# Tuning an antibody Fv against beta-L-arabinobiosidase

Target, from Bifidobacterium longum subsp. longum beta-L-arabinobiosidase (HypBA2): TNVDSASKSTTNVAKDADVTGTTYAEKDTNYPAKNAVDGKTVMESFWGTKGSENKTDTLNIKFKDGKQKIDDIRLYFYQSSSSQTISGYAEPANYKLEYQKDDGTWAPIADQVRTPNYAGANYNRIQFTPVETTTIRVTFTPQAGMAVGVKEIEAYNT

Starting Fv: VH: QVQLVQSGAEVKKPGASVKVSCKAFGYTFTGHGLHWVRQAPGQGLEWVGWINPNSGDTNYAQKFQGRVTMTRDTSISTAYMELSRLRSDDTAVYYCARVRWGYDAFDIWGQGTMVTVSS VL: DIQMTQSPSSVSASVGDRVTIACRASESISSYLNWYQQRPGKAPQLLIYAASRLQSGVPSRFSGSGSGTDFTLTINSLQPEDFATYYCQQSYYYPWTFGGGTKLEIK

Co-folded model of the target and the binder:
Amino acid sequence: TNVDSASKSTTNVAKDADVTGTTYAEKDTNYPAKNAVDGKTVMESFWGTKGSENKTDTLNIKFKDGKQKIDDIRLYFYQSSSSQTISGYAEPANYKLEYQKDDGTWAPIADQVRTPNYAGANYNRIQFTPVETTTIRVTFTPQAGMAVGVKEIEAYNT
Amino acid sequence: QVQLVQSGAEVKKPGASVKVSCKAFGYTFTGHGLHWVRQAPGQGLEWVGWINPNSGDTNYAQKFQGRVTMTRDTSISTAYMELSRLRSDDTAVYYCARVRWGYDAFDIWGQGTMVTVSS
Amino acid sequence: DIQMTQSPSSVSASVGDRVTIACRASESISSYLNWYQQRPGKAPQLLIYAASRLQSGVPSRFSGSGSGTDFTLTINSLQPEDFATYYCQQSYYYPWTFGGGTKLEIK
């Protein structure tokens, strides 16, 4: 019997989404918000918050195909190392995931299972009770003295 | 079965330090944030700060900066809060509390530790 | 720091009454608003998280609503065991902050 493809999909619905960031890091045109949804997890394709004066910064992801059912988000962070050409980036101290309700207000995505539990240096998988939404947003609290770089955000219905 | 058990009541003089312990049972200690909240007699709740038990990283409310140190020992699933240069207005019940991911709420609280600061 | 203004500071009501407690944040906290019940001499216990979600084991007579800056806890059909102090708390920005509490007294 075929598994219902509407309830399980290999399609990343965040790819090429309409995305905006809240940070002033947009003055550095090499690390714009669109890099977080371009389907690339390479070093030079990330959204960066370096130079932000905000205590937190937020990435808003509006799905290109409208309302989607999702239950699985994958976050890929950029982390600077001594061998990297771009310095001052580390995974966030914390991140908050929200979805937009039909009335335009935001709610936390509840019942999250995070792997790893705290933000990992690269790959992070967050599984949760399915939500139906047009838009998700992620708010990052950086580590002291660091900026946050997001290589990719993916969203799936698994 | 999931619980946080705190050390017993303390009586201290002004200028001394106190170290309160909080032992976790029934869950993976390093998988959840561990926060400290205090309550002066007859008063409301006040957040002191938190520790990431996995990394040891901390975040303190500004009013406690320089006087509070939060640590943990992962081998015995125990968190500690040390408050120094005590004053009479530090008299309070000190709670540890666990945070659940996603909604960031205190879903498990310790029983509280009364710290009395008097001359 | 986010100020959480809770009202009323106390309320006296009868068993069976509907009680509403308000909580206002000094700036938007999205839906990161939690409600706790604290009985005399006990640690607080989580009632409502994410503004409106009921914690497991909490009776359905408790409900929460709101988003942004204005939030409400409602207790329908008040019971004798609901005598307690109620606190709201925001978890959107550090430092996390609490409302001043509402003491509920049963007539």
């Amino acid at each position: 019997t075929n598994v219902d493809s509407a309830s399980k999909s290999t399609t990343n619905v965040a790819k090429d989404a309409d995305v905006t960031g809240t940070t002033y890091a947009e003055k550095d045109t090499n690390y714009p918000a669109k890099n977080a949804v371009d389907g690339k997890t390479v070093m030079e394709s990330f959204w960066g918050t370096k130079g932000s004066e905000n205590k937190t910064d937020t990435l808003n992801i509006k799905f290109k195909d409208g309302k989607q059912k999702i239950d699985d988000i994958r976050l890929y962070f950029y982390q600077s190392s001594s061998s990297q050409t771009i310095s001052g980036y580390a995974e966030p101290a914390n991140y908050k995931l929200e979805y937009q309700k039909d009335d335009g207000t935001w709610a936390p995505i509840a019942d999250q299972v995070r792997t790893p539990n705290y933000a990992g240096a690269n790959y992070n998988r967050i599984q949760f009770t399915p939500v139906e939404t047009t838009t998700i947003r992620v708010t990052f609290t950086p580590q002291a003295g660091m900026a946050v770089g997001v290589k990719e955000i993916e969203a799936y219905n698994t | 079965q999931v619980q946080l058990v705190q050390s017993g009541a303390e009586v201290k003089k002004p200028g001394a330090s106190v170290k309160v312990s909080c032992k976790a049972f029934g869950y993976t200690f390093t998988g959840h944030g561990l926060h400290w909240v205090r309550q002066a007699p007859g008063q409301g709740l006040e957040w002191v700060g938190w520790i990431n038990p996995n990394s040891g990283d901390t975040n303190y409310a500004q009013k406690f900066q320089g006087r509070v140190t939060m640590t943990r020992d992962t081998s015995i699933s125990t968190a500690y809060m040390e408050l120094s240069r005590l004053r009479s207005d530090d008299t309070a019940v000190y709670y540890c509390a666990r945070v659940r991911w996603g909604y960031d709420a205190f879903d498990i609280w310790g029983q509280g530790t009364m710290v009395t600061v008097s001359s | 720091d986010i100020q959480m203004t809770q009202s009323p500071s106390s309320v006296s009501a009868s068993v069976g009454d509907r009680v509403t407690i308000a909580c206002r944040a000094s700036e938007s906290i999205s839906s990161y608003l939690n409600w706790y019940q604290q009985r005399p001499g006990k640690a607080p216990q989580l009632l409502i998280y994410a503004a409106s979600r009921l914690q497991s084991g909490v009776p359905s007579r408790f409900s929460g609503s709101g988003s942004g800056t204005d939030f409400t806890l409602t207790i329908n059909s008040l019971q004798p065991e609901d005598f307690a102090t109620y606190y709201c708390q925001q978890s959107y920005y550090y430092p996390w902050t609490f409302g001043g509490g509402t003491k509920l007294e049963i007539k």

At the outset, the light chain sat over the target's Lys96, Glu98 and Pro108, while the heavy chain reached Arg114 and the loop bearing Asn117 and Tyr118. H: and L: mark the antibody's heavy and light chains, and unprefixed residues belong to the target. Numbering runs sequentially along each chain.

All structures and binding effects here came from a prediction model, with nothing measured at the bench. Each round mutated the best design so far, called the template.

## The rim of the site

Round 1 tried H:Asn52Ile + H:Trp101Thr + L:Ser31Ile + L:Arg53Thr. H:Asn52 had rested on Tyr118, and H:Trp101 on Arg114 and Asn117. L:Ser31 had touched Pro108 and hydrogen-bonded to the Trp106 backbone, while L:Arg53 had grazed Ala110. Versus the template, this variant was predicted to be the weaker binder.

The Fv docked differently, with H:Ile52 against Gln143 and Met146, H:Thr101 brushing Glu53, L:Ile31 on Lys27 and L:Thr53 free. Removing a broad aromatic surface and a hydrogen-bonding hydroxyl together may have unseated the original pose.

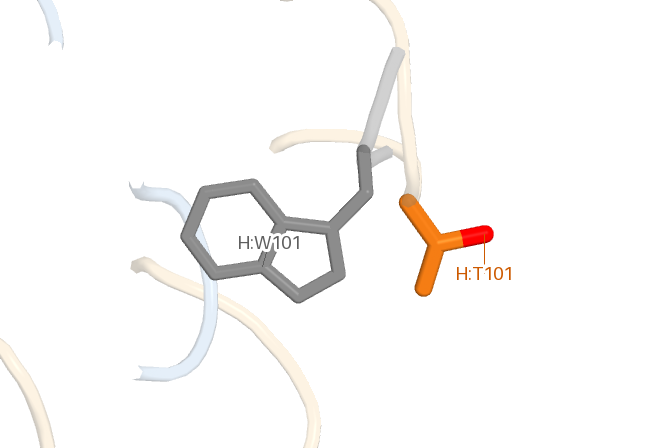
H:Trp101Thr with the old binder overlaid on the new pose, old side chain gray and new orange; target residues, otherwise blue, are too distant to appear. Each close-up shows one of several predicted models, with close polar atoms joined by dashes; some don't hold up in repeat predictions, and the text doesn't count them.

## The light chain around Lys96

Round 2 combined H:Gly33Ala + H:Asn54Tyr + L:Tyr92Trp. H:Gly33 had made a backbone hydrogen bond to Tyr118, H:Asn54 had leaned on the same residue, and L:Tyr92 had lain against Lys96. The prediction was that these mutations probably made the Fv less potent at binding.

The pose shifted. H:Ala33 kept the bond, both new heavy-chain residues touched Tyr118, and L:Trp92 covered Lys96 and Thr139. These contacts did not explain a decline.

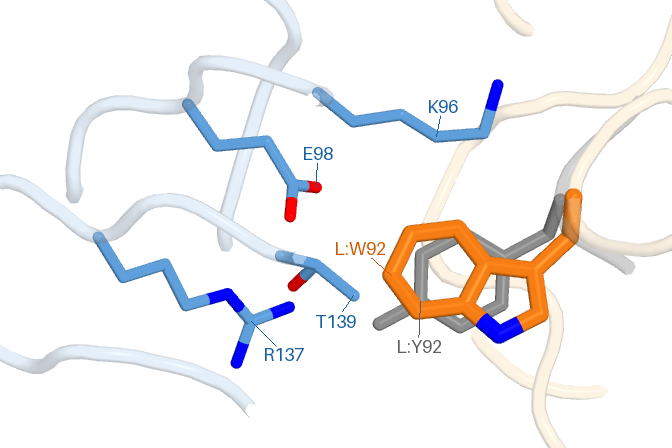
L:Tyr92Trp beside Lys96, Glu98, Arg137 and Thr139.

Round 3 tried H:Gly33Ala + H:Asp57Asn + L:Tyr92Trp + L:Trp96Tyr. H:Gly33 and L:Tyr92 had met Tyr118 and Lys96 respectively, and the other two had no lasting partner. Following these mutations, the modelled complex was more stable, and the variant became the template.

L:Tyr96 hydrogen-bonded to Lys96, L:Trp92 spanned Lys96 and Thr139, and L:Tyr93 gained Thr141. Neither new heavy-chain residue held a contact. Unlike tryptophan, tyrosine has a hydroxyl that can accept a hydrogen bond from lysine, which plausibly helped, although no mutation was isolated.

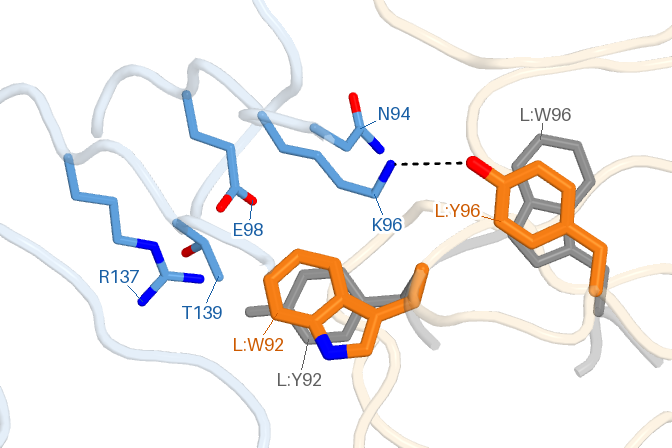
L:Tyr92Trp + L:Trp96Tyr with Asn94, Lys96, Glu98 and Thr139.

Round 4 made H:Ala33Ser + L:Tyr93Thr. The alanine had been unengaged, while the tyrosine had lain across Lys55, Thr56 and Thr141. The computed call on binding was neutral, so the template stayed.

H:Ser33 found no partner, L:Thr93 only skimmed Lys55 and Thr56, and L:Trp92 picked up Glu98. The ring at L:93 looked dispensable despite its contacts.

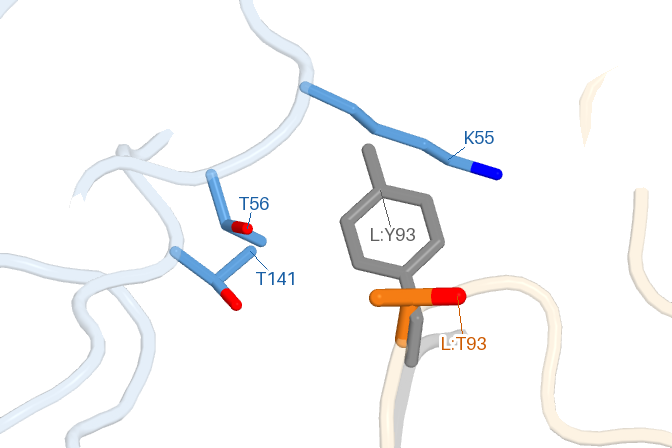
L:Tyr93Thr near Lys55, Thr56 and Thr141.

Round 5 introduced H:Thr30His + L:Ala50Trp + L:Trp92Gln. H:Thr30 had been free, L:Ala50 had grazed Pro108, and L:Trp92 had covered Lys96 and Thr139. This variant was predicted to bind far less tightly than the template.

In a shifted pose, H:His30 made a backbone bond to Asn117, L:Trp50 pressed on Pro108 and L:Gln92 scarcely reached Lys96. CDR-H2 gained contacts with Asn117 and Tyr118, but the hydrogen bonds from H:Tyr103 to the Asp111 backbone and from L:Ser30 to Glu98 disappeared. Crowding at Pro108, loss of the ring along Lys96, or both could have been responsible.

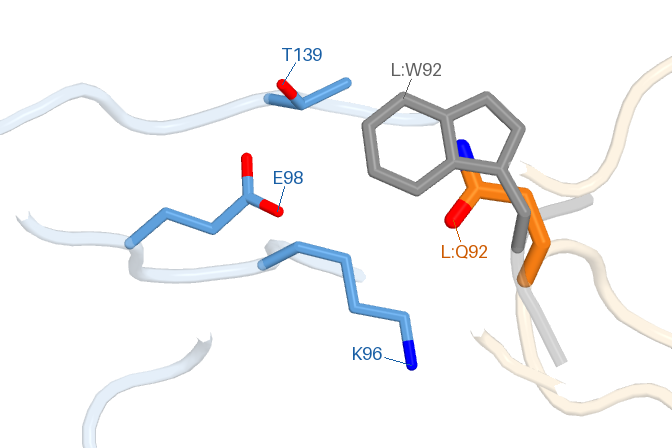
L:Trp92Gln beside Lys96, Glu98 and Thr139.

Round 6 paired L:Tyr93Thr + L:Tyr96Trp. The first tyrosine had touched Lys55, Thr56 and Thr141, and the second had bonded to Lys96. Relative to the template, the pair slightly weakened the modelled association.

L:Thr93 brushed Thr56 and L:Trp96 held no contact, although L:Trp92 gained Glu98 and L:Tyr94 a backbone bond to Lys55. Since round 4 had tolerated L:Thr93, the missing hydroxyl at L:96 was the likelier cost.

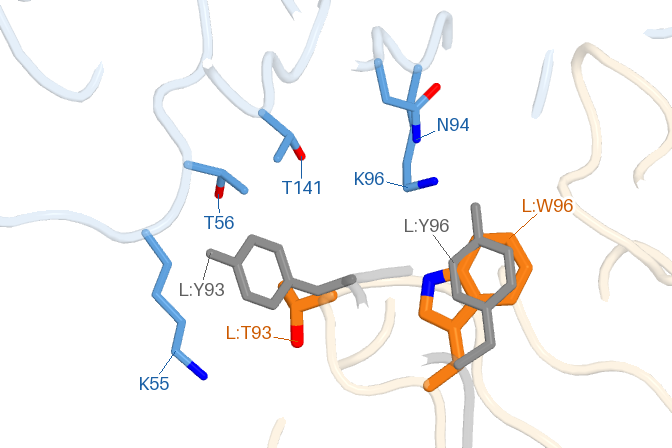
L:Tyr93Thr + L:Tyr96Trp with Lys55, Thr56, Asn94, Lys96 and Thr141.

## CDR-H2, CDR-L2 and their neighbours

Round 7 tried H:Asn59Ile + H:Arg100Tyr + L:Tyr93Thr. Only the light-chain tyrosine had engaged the target, again at Lys55, Thr56 and Thr141. The variant was predicted to be a slightly stronger binder and became the template.

H:Ile59 lightly met Ala93 and Pro142, L:Thr93 grazed Thr56, and H:Tyr100 had no consistent partner. H:Thr30 gained a backbone bond to Tyr118. Isoleucine may have suited its small nonpolar patch, but the contacts were thin evidence.

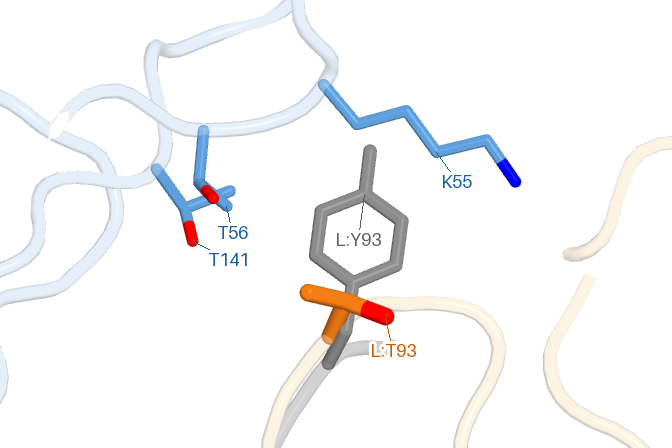
L:Tyr93Thr shown with Lys55, Thr56 and Thr141.

Round 8 made H:His32Tyr + L:Arg53Trp, replacing residues that had just reached Tyr118 and Ala110 respectively. The pair was expected to leave the Fv about equally potent at binding, and it was not kept.

H:Tyr32 and H:Ala33 formed backbone bonds to Tyr118, and L:Trp53 covered Pro108 and Ala110. However, H:Asp104 lost its salt bridge with Lys96, and L:Tyr32 its bond to the Leu97 backbone. Gains and losses perhaps cancelled.

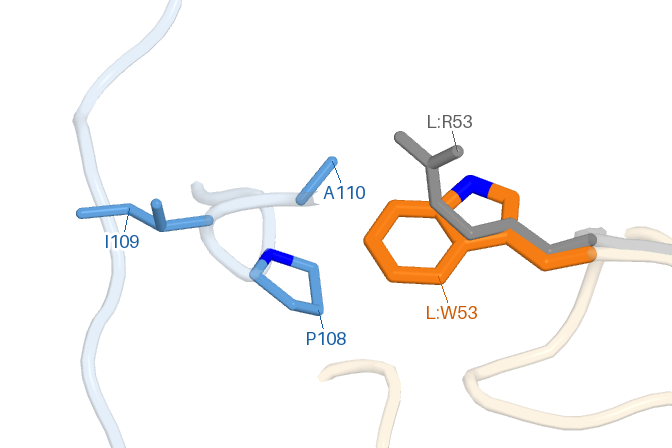
L:Arg53Trp near Pro108, Ile109 and Ala110.

Round 9 tested H:Trp50Ile alone, where the tryptophan had rested on Ala93. Following the mutation, the computed complex was about equally stable, and the template stood.

H:Ile50 fell out of contact. Hydrogen bonds appeared from H:Asp104 to Asn94 and from L:Tyr96 to Lys96, the latter having lapsed in this template, while contacts with Tyr118 and Leu97 were lost. The large ring appeared unnecessary.

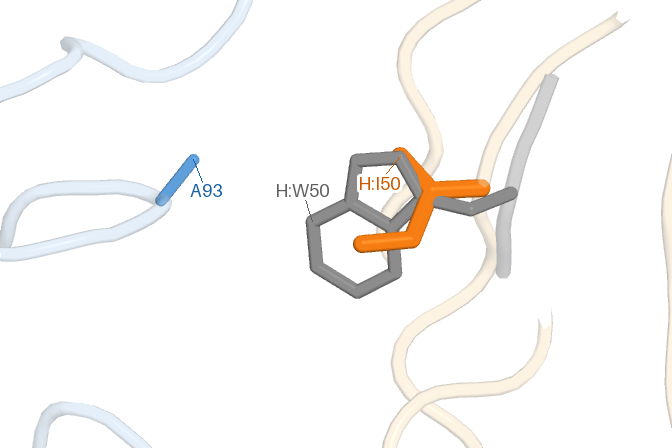
H:Trp50Ile beside Ala93.

Round 10 combined H:Ala33Ser + H:Ile59Asn + H:Trp101Tyr. The old contacts had all been faint: alanine with Tyr118, isoleucine with Ala93 and Pro142, and tryptophan with Arg114 and Asn117. The predicted effect on binding was neutral, and nothing was carried forward.

H:Tyr101 settled against Asn117 and Tyr118, while the other two disengaged. Either each change mattered little or they offset one another.

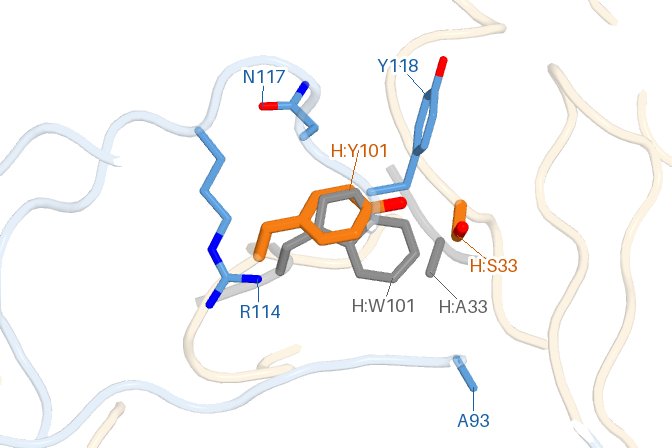
H:Trp101Tyr + H:Ala33Ser with Ala93, Arg114, Asn117 and Tyr118.

Round 11 paired H:Ile59Asn + L:Ala50Tyr. The isoleucine had skimmed Ala93 and Pro142, and the alanine Pro108. This variant was modelled as binding far less tightly than the template.

H:Asn59 brushed Ala144, while L:Tyr50 bonded to Glu98 and lay against Ala107 and Pro108. L:Tyr32 lost its Leu97 bond, and H:Thr30 and H:Asn52 lost contacts with Tyr118. Round 10 had tolerated H:Asn59, so suspicion fell on bulk at L:50, echoing round 5. A residue can make attractive contacts while disturbing those around it.

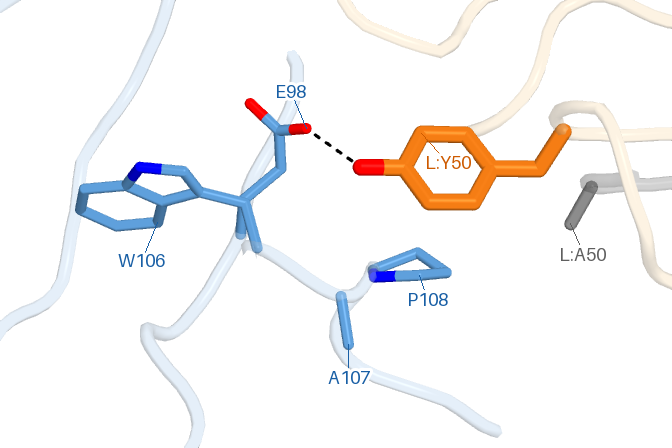
L:Ala50Tyr among Glu98, Trp106, Ala107 and Pro108.

## The heavy chain along Gln112 to Tyr118

Round 12 tried H:Trp101His + H:Gly102Ala. The tryptophan had grazed Arg114 and Asn117, and the glycine Gln112 and Arg114. The pair slightly strengthened the predicted association and entered the template.

H:His101 nestled against Asn117 and Tyr118, H:Ala102 met Gln112, and H:Tyr103 gained a bond to the Gln112 backbone. A smaller ring and an added methyl may have seated CDR-H3 better, outweighing the loss of the H:Asp104 salt bridge and of H:Asn52's packing against Tyr118.

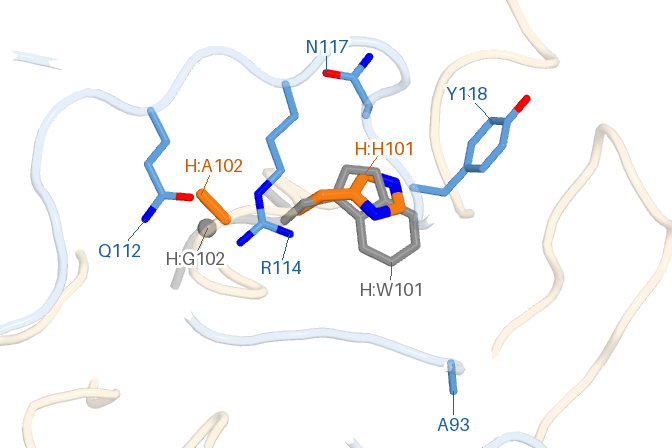
H:Trp101His + H:Gly102Ala with Gln112, Arg114, Asn117 and Tyr118.

Round 13 made H:Ile59Asn + H:Tyr100Trp + H:His101Asn. H:Ile59 had brushed Ala93 and Pro142, H:Tyr100 had by now bonded to the Gln112 backbone, and H:His101 had touched Asn117 and Tyr118. Versus the template, this was predicted to be a much weaker binder.

None of the replacements held a contact, although H:Ala102 gained Arg114. Losing the tyrosine hydroxyl and histidine ring together likely loosened CDR-H3, but their shares could not be separated.

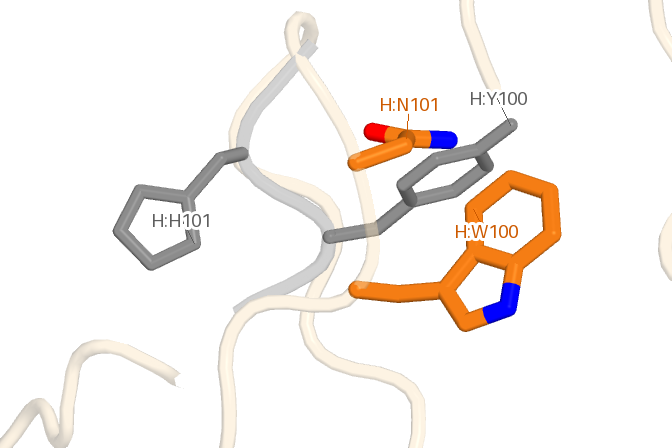
H:His101Asn + H:Tyr100Trp, with the old binder overlaid on the new pose and no target residue near enough to draw.

Round 14 paired H:Gly31Ser + H:Asn52His. The glycine had made a backbone bond to Asn117, and the asparagine had just reached Tyr118. The mutations were predicted to render the Fv less potent at binding.

H:Ser31 kept the bond, and H:His52 touched Tyr118 and bonded to the Asn117 backbone. Other contacts formed nearby, but H:His32 and H:Asn54 lost their hydrogen bonds to Asn117 and Tyr118 respectively, and H:Trp50 left Ala93. The larger residues may have disrupted a better polar network.

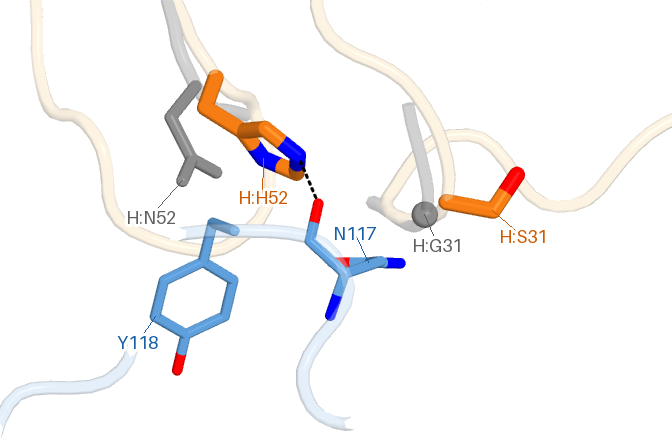
H:Gly31Ser + H:Asn52His near Asn117 and Tyr118, with the old binder overlaid on the new pose.

## The whole interface

The best design came from round 12 and also carried the mutations of rounds 3 and 7. It was predicted to bind far better than the start, with a confidently modelled interface.

Final Fv: VH: QVQLVQSGAEVKKPGASVKVSCKAFGYTFTGHALHWVRQAPGQGLEWVGWINPNSGNTIYAQKFQGRVTMTRDTSISTAYMELSRLRSDDTAVYYCARVYHAYDAFDIWGQGTMVTVSS VL: DIQMTQSPSSVSASVGDRVTIACRASESISSYLNWYQQRPGKAPQLLIYAASRLQSGVPSRFSGSGSGTDFTLTINSLQPEDFATYYCQQSWTYPYTFGGGTKLEIK

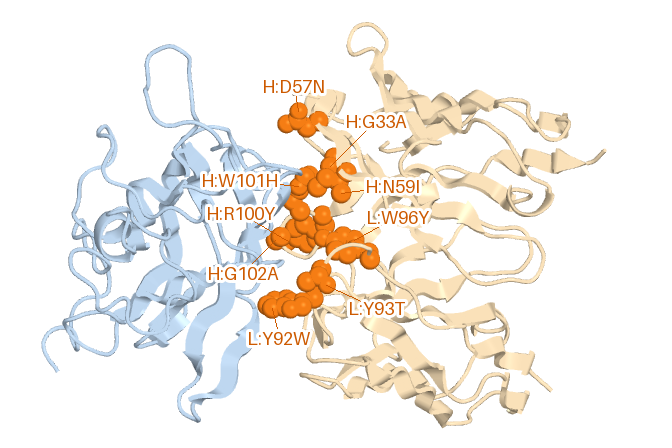
The final complex, target pale blue and binder pale orange, with side chains that differ from the start as orange spheres.

On the light chain, the predictions favored aromatics along Lys96, supplied by L:Tyr32 and L:Trp92, with the small polar L:Ser30 bonding to Glu98. Tyrosine seemed preferable to tryptophan at L:96, although its bond to Lys96 came and went.

On the heavy chain, they favored tyrosines at H:100 and H:103 to bond with the target backbone around Gln112, alanine at H:102, and a ring at H:101, histidine in the best design. Polar H:His32 and H:Asn54 held Asn117 and Tyr118.

H:50 and L:93 tolerated smaller residues. The predictions disfavored combinations that put a bulky aromatic at L:50, removed the ring from H:101 or L:92, or replaced H:Asn52, though none of those changes was tested alone.